# Sequence changes in a nanobody modelled against a YlxP-like protein

The target is a YlxP-like protein from Listeria kieliensis.

Target sequence: MIIRAVAAEWIIHDAMNLKEKRSVLKRVLTRTRQKYNVSIAETAFKEKWQRTEVSFAVVSDTRVQCEKETEQVLSFLDSFPEWERIKTEADWV

Starting nanobody, numbered sequentially along the chain: QVQLQESGGGLVQPGGSLRLSCAASGRTSGIIYSSWFRQAPGKEREFVATARVKGGRTFYADSVQGRFTVSRDNAKNTVYLQMNSLKPEDTAVYYCAIKEDERGGLGRRYWGQGTQVTVSS

The two are predicted to dock like this:
Amino acid sequence: MIIRAVAAEWIIHDAMNLKEKRSVLKRVLTRTRQKYNVSIAETAFKEKWQRTEVSFAVVSDTRVQCEKETEQVLSFLDSFPEWERIKTEADWV
Amino acid sequence: QVQLQESGGGLVQPGGSLRLSCAASGRTSGIIYSSWFRQAPGKEREFVATARVKGGRTFYADSVQGRFTVSRDNAKNTVYLQMNSLKPEDTAVYYCAIKEDERGGLGRRYWGQGTQVTVSS
Repeated sequence: MIIRAVAAEWIIHDAMNLKEKRSVLKRVLTRTRQKYNVSIAETAFKEKWQRTEVSFAVVSDTRVQCEKETEQVLSFLDSFPEWERIKTEADWV
Repeated sequence: QVQLQESGGGLVQPGGSLRLSCAASGRTSGIIYSSWFRQAPGKEREFVATARVKGGRTFYADSVQGRFTVSRDNAKNTVYLQMNSLKPEDTAVYYCAIKEDERGGLGRRYWGQGTQVTVSS
């Protein structure tokens, strides 16, 4: 059992209040859960309008497969125009 | 395709200033963000500053807040990074990045080749 944990920090450029931020996050997280078998959630900056941390975990039987799926999830998250990834930390659990 | 060309790097003494430029050419009509990242030897690439094309909003890494200013000339599709009060810790290769609008699922981020900034006495 191999687990890779990823924490990514994002800027949500156009959010003018927490409601708008949460709307973006809800859509992004929902679509990610529908497409990928990952546990994913906001893990920091919950009270900031234009900043968030979203973390997810990937499980597989090899490190190579975990890394491959991690990059697929990050690429999908990057495809949303409402936000910009500014920091990424990944570790083996 | 978008091509990015950084310029303005060099050697400067601590406390000095440099202005970096990044000119975008090719299919530039869909650019929504212009950003600066940097990578010091032996370290991971880190975020420095970003500017939204529409509305002009900016955001900075804590380590450069108050010293660096990002700006755009939209007519030239050029993003600038004015770096003041430079420290040896700012020594890195600086990369320009842009993000296209991906409506229709085709948004892409493009990277420049980088320009070296060295802060040393």

All structures, and the effects attributed to each mutation, come from computational prediction rather than measurement.

## Candidate 1

Arg52→Asn + Phe59→Ser, both in the binder's CDR2, comes out behind the starting design in the prediction. Arg52 forms a salt bridge with target Asp14 and contacts His13, while Phe59 rests against target Ile11. The candidate has no reliable placement on the target, so its contacts cannot be compared. The starting design remains the incumbent.

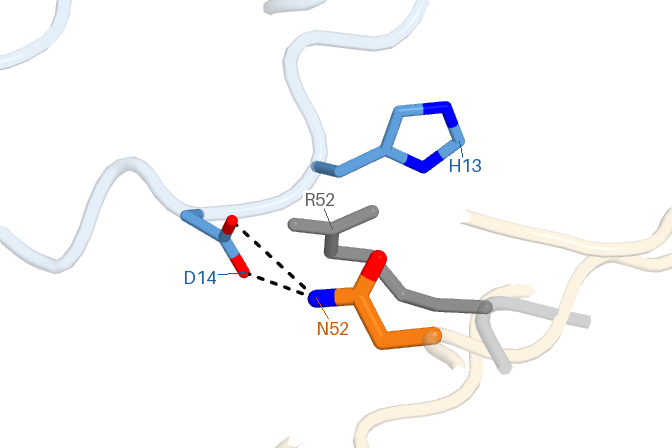
Arg52→Asn beside target His13 and Asp14, with the old side chain gray, the new one orange and target residues blue. Each close-up shows one of several predicted models, with close polar atoms joined by dashes; the text goes by what most predictions agree on, which may be fewer bonds.

## Candidate 2

Ile31→Thr + Leu106→Tyr is expected to be a stronger binder. CDR1 position 31 makes no lasting target contact with either side chain. In CDR3, Leu106 is likewise unengaged, but Tyr106 lies against Ser79 in a target helix, and neighbouring Gly107 gains a backbone-to-backbone hydrogen bond with that serine. The aromatic ring plausibly helps seat the loop. Both mutations enter the incumbent.

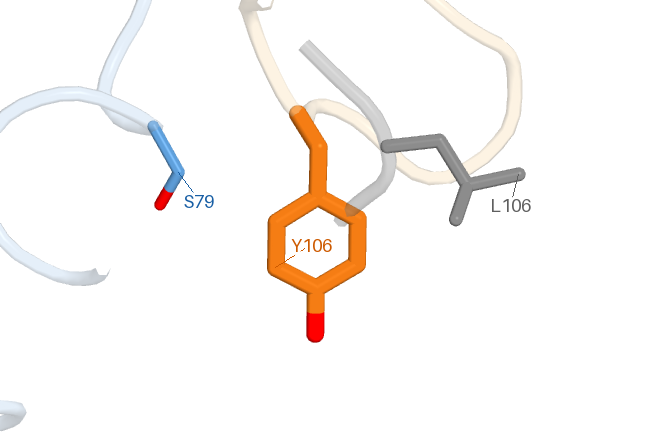
Leu106→Tyr near target Ser79, with the old binder overlaid on the new pose.

## Candidate 3

With Tyr33→Lys + Phe59→Tyr, the prediction falls far behind the incumbent. Tyr33 in CDR1 contacts target His13 and Glu84 and hydrogen-bonds to the Trp83 backbone. Phe59 sits against target Ile11, His13 and Gln50, where an added hydroxyl might fit poorly. No dependable complex emerges to test that idea, and the pair is dropped.

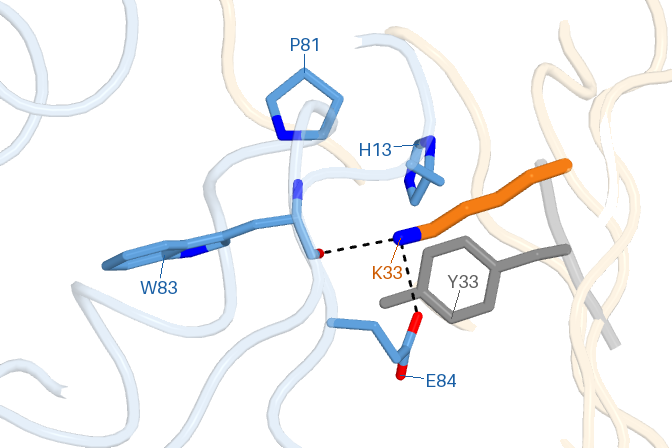
Tyr33→Lys near target His13, Pro81, Trp83 and Glu84.

## Candidate 4

Asp101→Leu + Gly107→Ala, both in CDR3, comes out ahead in the prediction. Asp101 has no persistent contact, whereas Leu101 meets target Pro81. Ala107 also reaches Pro81 and keeps the backbone bond to Ser79. Nonpolar side chains suit the proline ring, which may outweigh binder Thr50 losing its hydrogen bond to target Glu84. This becomes the incumbent.

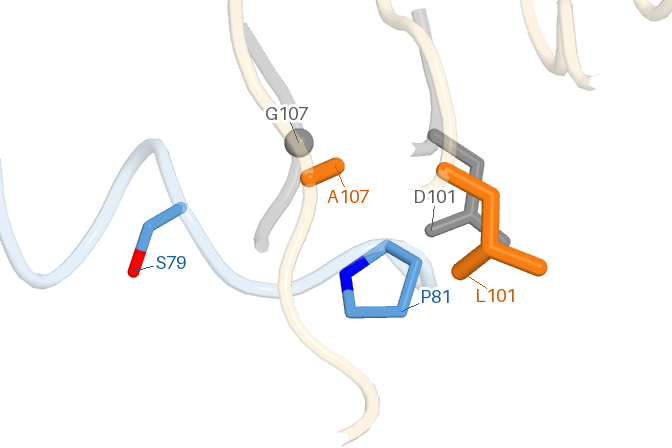
Gly107→Ala and Asp101→Leu near target Ser79 and Pro81.

## Candidate 5

Tyr33→Leu + Thr50→Glu is expected to be a weaker binder. Leu33 keeps target His13 but lacks the tyrosine's contact with Trp83 and its bond to the Glu82 backbone. In CDR2, Glu50 hydrogen-bonds to target His13, which Thr50 only grazes, but places a negative charge near Glu84. Repulsion is a likely cost, and binder Ser35 also loses its bond to Glu84. The incumbent stands.

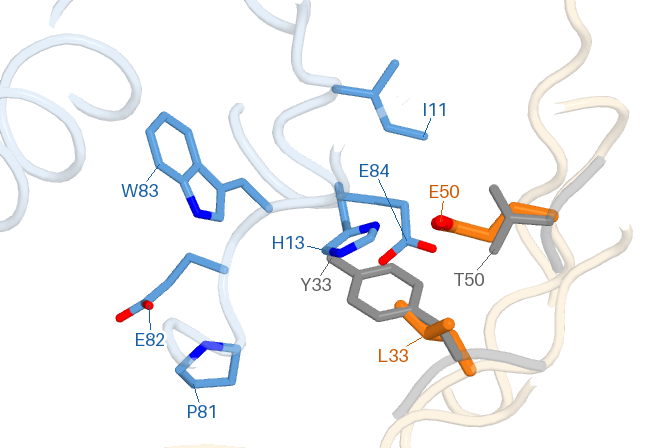
Tyr33→Leu and Thr50→Glu among target Ile11, His13 and Pro81 to Glu84.

## Candidate 6

Arg52→Gly + Gly55→Thr moves ahead in the prediction. Gly52 gives up the salt bridge to target Asp14 and most of the contact with His13, but Thr55 hydrogen-bonds to Asp14, which Gly55 does not reach. Binder Thr50 regains its bond to target Glu84, and Arg57 adds one to the Ala15 backbone. Removing the long arginine may let CDR2 settle against this target loop. Both mutations join the incumbent.

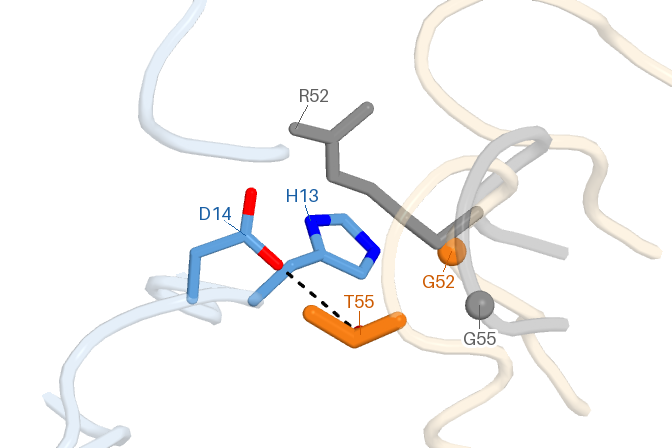
Arg52→Gly and Gly55→Thr beside target His13 and Asp14.

## Candidate 7

A weaker binder is expected from Thr50→Ser + Ala107→Val. Ser50 retains the threonine's hydrogen bond to target His13 but not the one to Glu84. Val107 touches target Ser79 and Pro81 without the backbone bond, and binder Leu101 leaves Pro81. The branched valine may crowd CDR3 out of position. Neither mutation is kept.

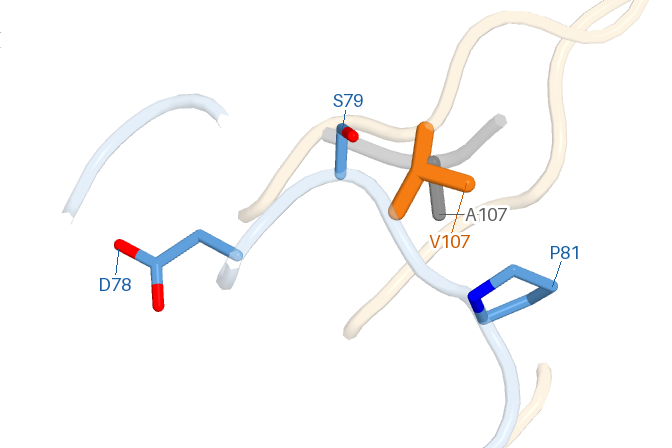
Ala107→Val near target Asp78, Ser79 and Pro81.

## Candidate 8

Tyr33→Thr + Phe59→Ile comes out behind in the prediction. Ile59 reaches the same target residues as the phenylalanine: Ile11, His13 and Gln50. Thr33 keeps target His13 and hydrogen-bonds to Glu84, but binder Ser35 and Thr50 both lose their bonds to that glutamate. The disturbed network or the loss of aromatic surface could be responsible. The incumbent is unchanged.

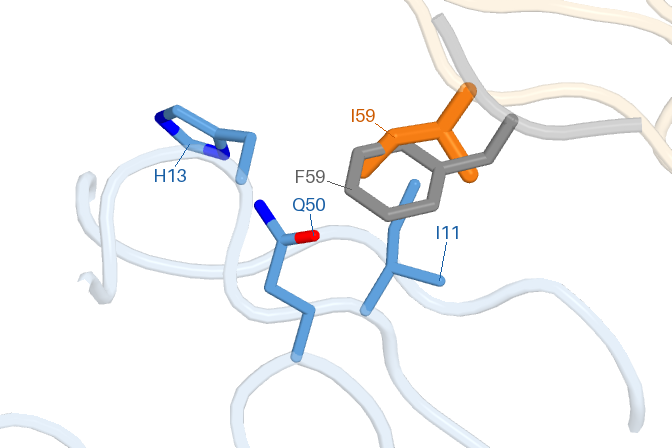
Phe59→Ile against target Ile11, His13 and Gln50.

## Candidate 9

Tyr33→Lys + Thr55→Ser comes out about level in the prediction. Ser55 preserves the hydrogen bond to target Asp14. Lys33 keeps target His13, trading the Glu84 contact for one with Trp83 and a bond to the Pro81 backbone. This tolerance of lysine casts suspicion on Phe59→Tyr in candidate 3, although the background differs. The incumbent stays.

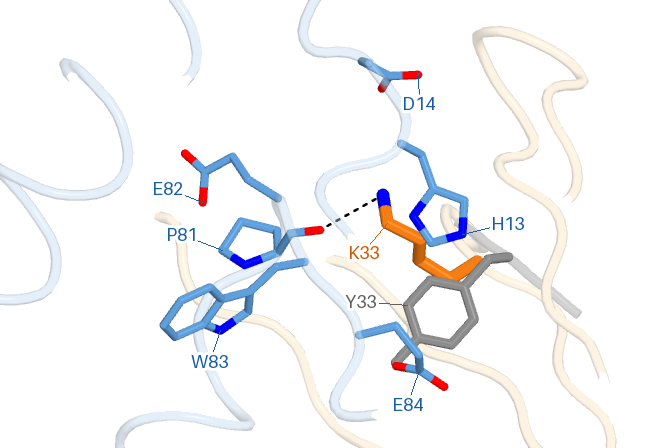
Tyr33→Lys among target His13, Asp14 and Pro81 to Glu84.

## Candidate 10

Thr50→Lys + Leu101→Trp is expected to be a much weaker binder. Lys50 exchanges the threonine's hydrogen bonds for a salt bridge with target Glu84 and contacts with Ile11 and His13. Trp101, like leucine, meets target Pro81. These contacts do not explain the drop, though either larger side chain could fit poorly. The pair is discarded.

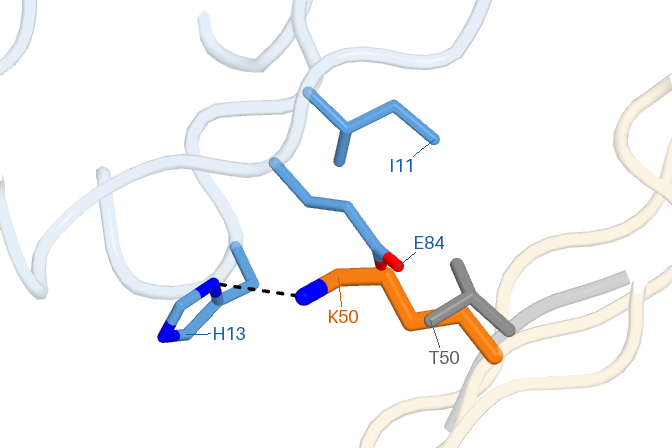
Thr50→Lys near target Ile11, His13 and Glu84.

## Candidate 11

Thr31→Ile + Thr55→Asn trails the incumbent in the prediction. Binder position 31 still has no stable contact, and Asn55 hydrogen-bonds to target Asp14 just as threonine does. The contacts offer no clear reason for the decline, and both threonines remain.

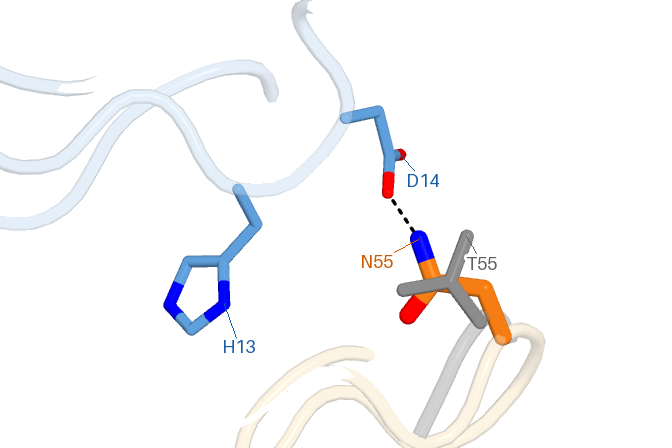
Thr55→Asn beside target His13 and Asp14.

## Candidate 12

Thr50→Ile + Arg57→Leu is expected to bind more weakly. Ile50 touches target His13 and Glu84 but has no hydroxyl to bond with them. In CDR2, Leu57 keeps target Met16 and adds Asp14, but lacks the arginine's bonds to the His13 and Ala15 backbones. Nonpolar contact appears to be a poor substitute here, and the incumbent holds.

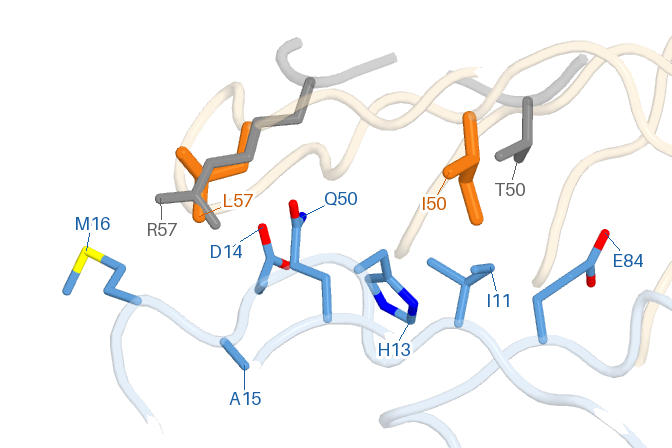
Arg57→Leu and Thr50→Ile near target Ile11, His13 to Met16, Gln50 and Glu84.

## Candidate 13

The prediction places Tyr33→Asp + Arg57→Leu behind the incumbent. Asp33 hydrogen-bonds to target His13 but brings a like charge near Glu84, which loses its bonds from binder Ser35 and Thr50. Leu57 again lacks the backbone bonds and only brushes target His13, Met16 and Gln50. Either mutation could account for the result, and neither is retained.

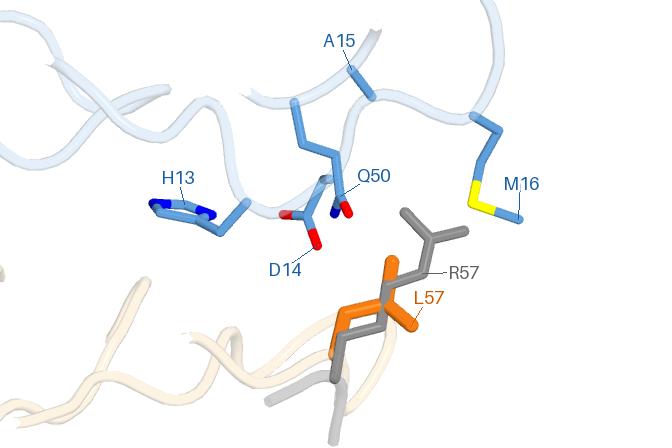
Arg57→Leu near target His13 to Met16 and Gln50.

## Candidate 14

Tyr106→His + Ala107→Leu comes out far behind in the prediction. His106 loses the tyrosine's contact with target Ser79. Leu107 touches target Ser79, Phe80 and Pro81 but forfeits the backbone bond. Binder Lys99 also loses its bonds to target Phe80 and Trp83, and Leu101 leaves Pro81. As with valine, bulk at 107 may displace CDR3. The incumbent remains.

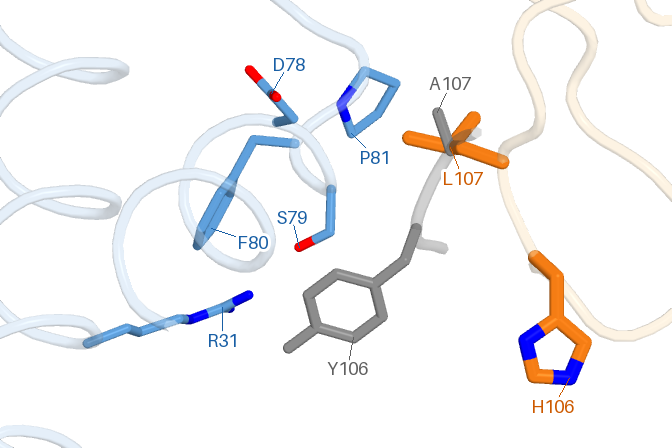
Ala107→Leu and Tyr106→His near target Arg31 and Asp78 to Pro81.

## Candidate 15

Ser35→Ala + Lys99→Asp is expected to be a far weaker binder. Ser35 in CDR1 hydrogen-bonds to target Glu84, and Lys99 in CDR3 to the backbones of target Asp78, Phe80 and Trp83. Alanine lacks the hydroxyl, and aspartate cannot replace an ammonium group as a donor to backbone carbonyls. The candidate finds no credible binding position and is dropped.

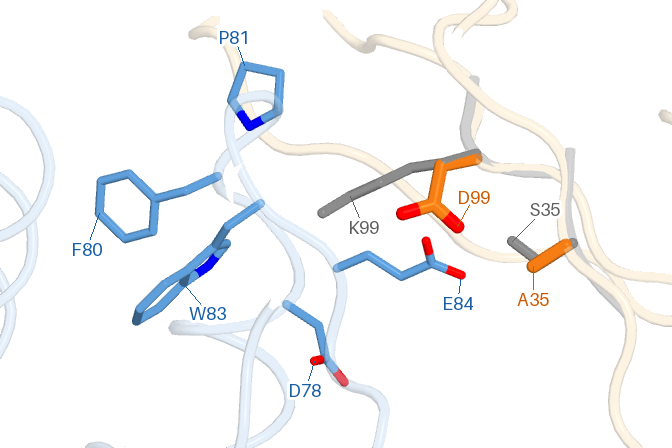
Lys99→Asp and Ser35→Ala, overlaid on the earlier pose, near target Asp78, Phe80, Pro81, Trp83 and Glu84.

## Candidate 16

Phe59→Thr + Lys99→Tyr lands far behind in the prediction. Thr59 keeps target Ile11 but loses His13 and Gln50. Tyr99 lies against target Glu84 and makes none of the lysine's backbone bonds. Both CDR2 and CDR3 thus seem less well anchored, and the incumbent stands.

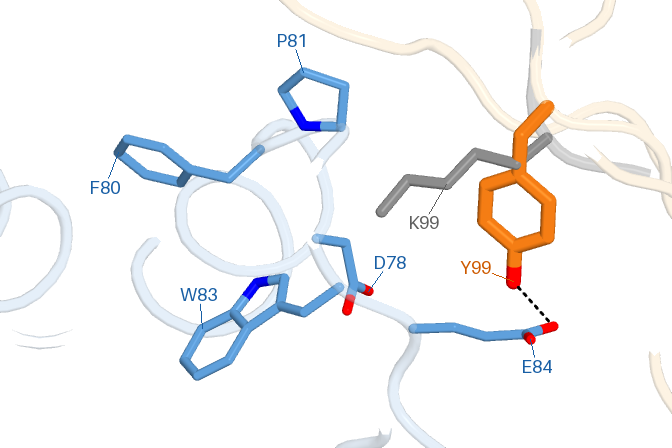
Lys99→Tyr near target Asp78, Phe80, Pro81, Trp83 and Glu84.

## Candidate 17

A much weaker binder is expected from Phe59→Leu + Lys99→Trp. Leucine removes the ring that meets target Ile11, His13 and Gln50, and rigid tryptophan is unlikely to reproduce the lysine's backbone bonds. The placement is too uncertain to assign new contacts, and neither mutation is kept.

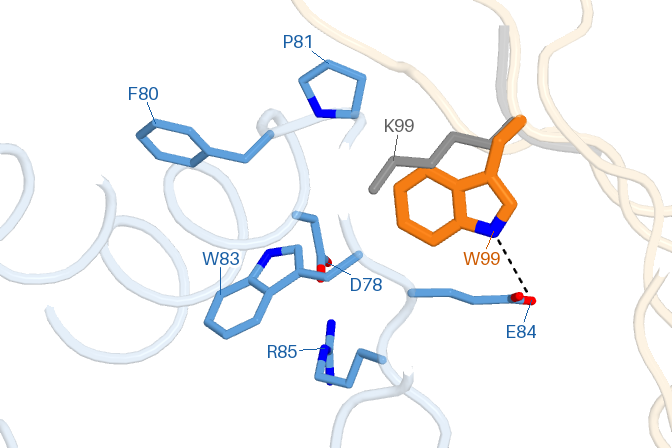
Lys99→Trp near target Asp78, Phe80, Pro81 and Trp83 to Arg85.

## Candidate 18

Thr55→Ser + Arg109→Asp roughly matches the incumbent in the prediction. Ser55 again bonds to target Asp14. In CDR3, Asp109 loses the arginine's salt bridge with target Glu84 and its bond to the Arg85 backbone, and sits near the like-charged Asp78. Relief of repulsion between binder Arg109 and target Arg85 may offset these costs. The incumbent is retained.

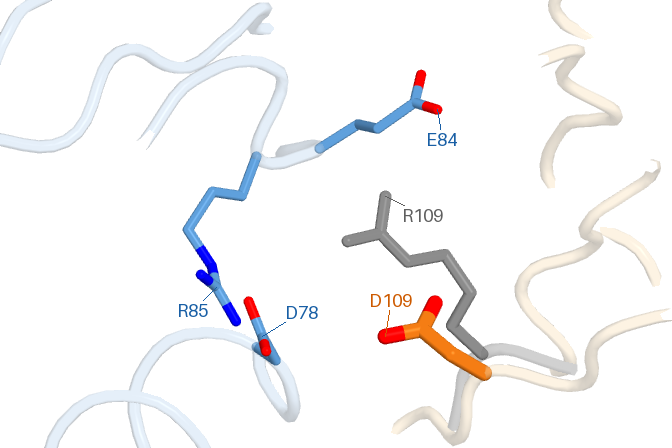
Arg109→Asp near target Asp78, Glu84 and Arg85.

## Candidate 19

Thr50→Lys + Lys99→Gly comes out far behind in the prediction. It replaces the hydroxyl bonded to target His13 and Glu84 and removes the side chain bonded to the Asp78, Phe80 and Trp83 backbones. No trustworthy complex results, so the losses cannot be apportioned. The pair is discarded.

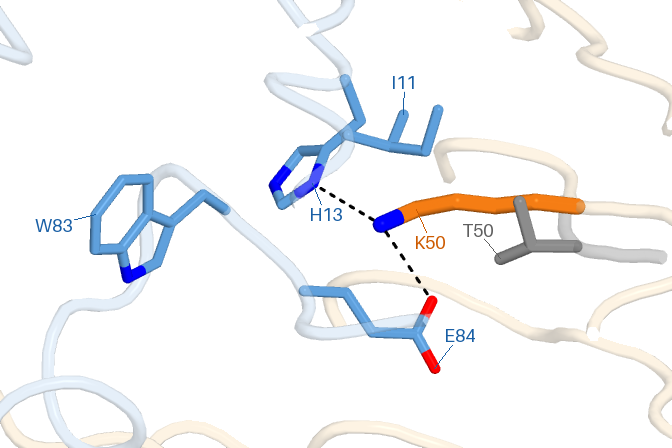
Thr50→Lys near target Ile11, His13, Trp83 and Glu84.

## Final design and target preferences

The best design is candidate 6, carrying Ile31→Thr + Arg52→Gly + Gly55→Thr + Asp101→Leu + Leu106→Tyr + Gly107→Ala. It is expected to be a much stronger binder than the starting design, with moderate confidence in the modelled interface.

Final sequence: QVQLQESGGGLVQPGGSLRLSCAASGRTSGTIYSSWFRQAPGKEREFVATAGVKTGRTFYADSVQGRFTVSRDNAKNTVYLQMNSLKPEDTAVYYCAIKELERGGYARRYWGQGTQVTVSS

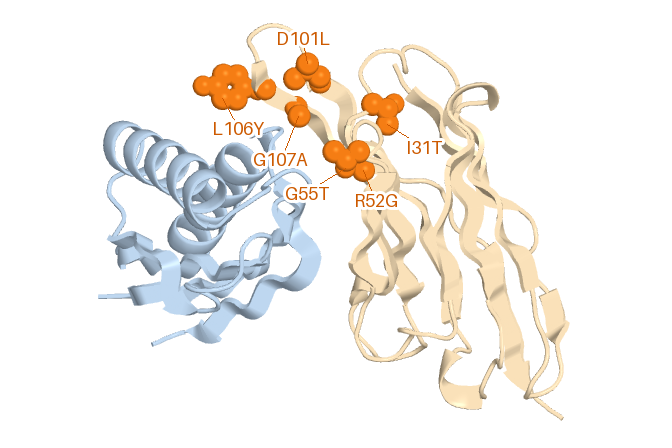
The final complex, with the target pale blue, the binder pale orange and side chains that differ from the start as orange spheres.

Because every mutation is tested in a pair, single-position preferences are inferences. Along target Asp78 to Trp83, the predictions favor Lys99 as a donor to the backbone, and every candidate replacing it falls far behind. They also favor Tyr106 against target Ser79, nonpolar Leu101 against Pro81, and a small Ala107 that preserves the backbone bond to Ser79.

Around target His13 and Glu84, the predictions favor the hydroxyls of binder Ser35 and Thr50, with tyrosine or possibly lysine at 33. Phe59 covers target Ile11, His13 and Gln50, while framework Phe37 and Phe47 meet Ile86. The target's His13 to Met16 loop is best served by Arg57 bonding to its backbone and by threonine or serine at 55 bonding to Asp14, alongside Gly52.

Salt bridges from binder positions 52 and 109 appear dispensable. The predictions favor avoiding acidic side chains at 33 and 50 beside target Glu84, anything bulkier than alanine at 107, leucine at 57, and the tested replacements of Thr50, Phe59 and Lys99.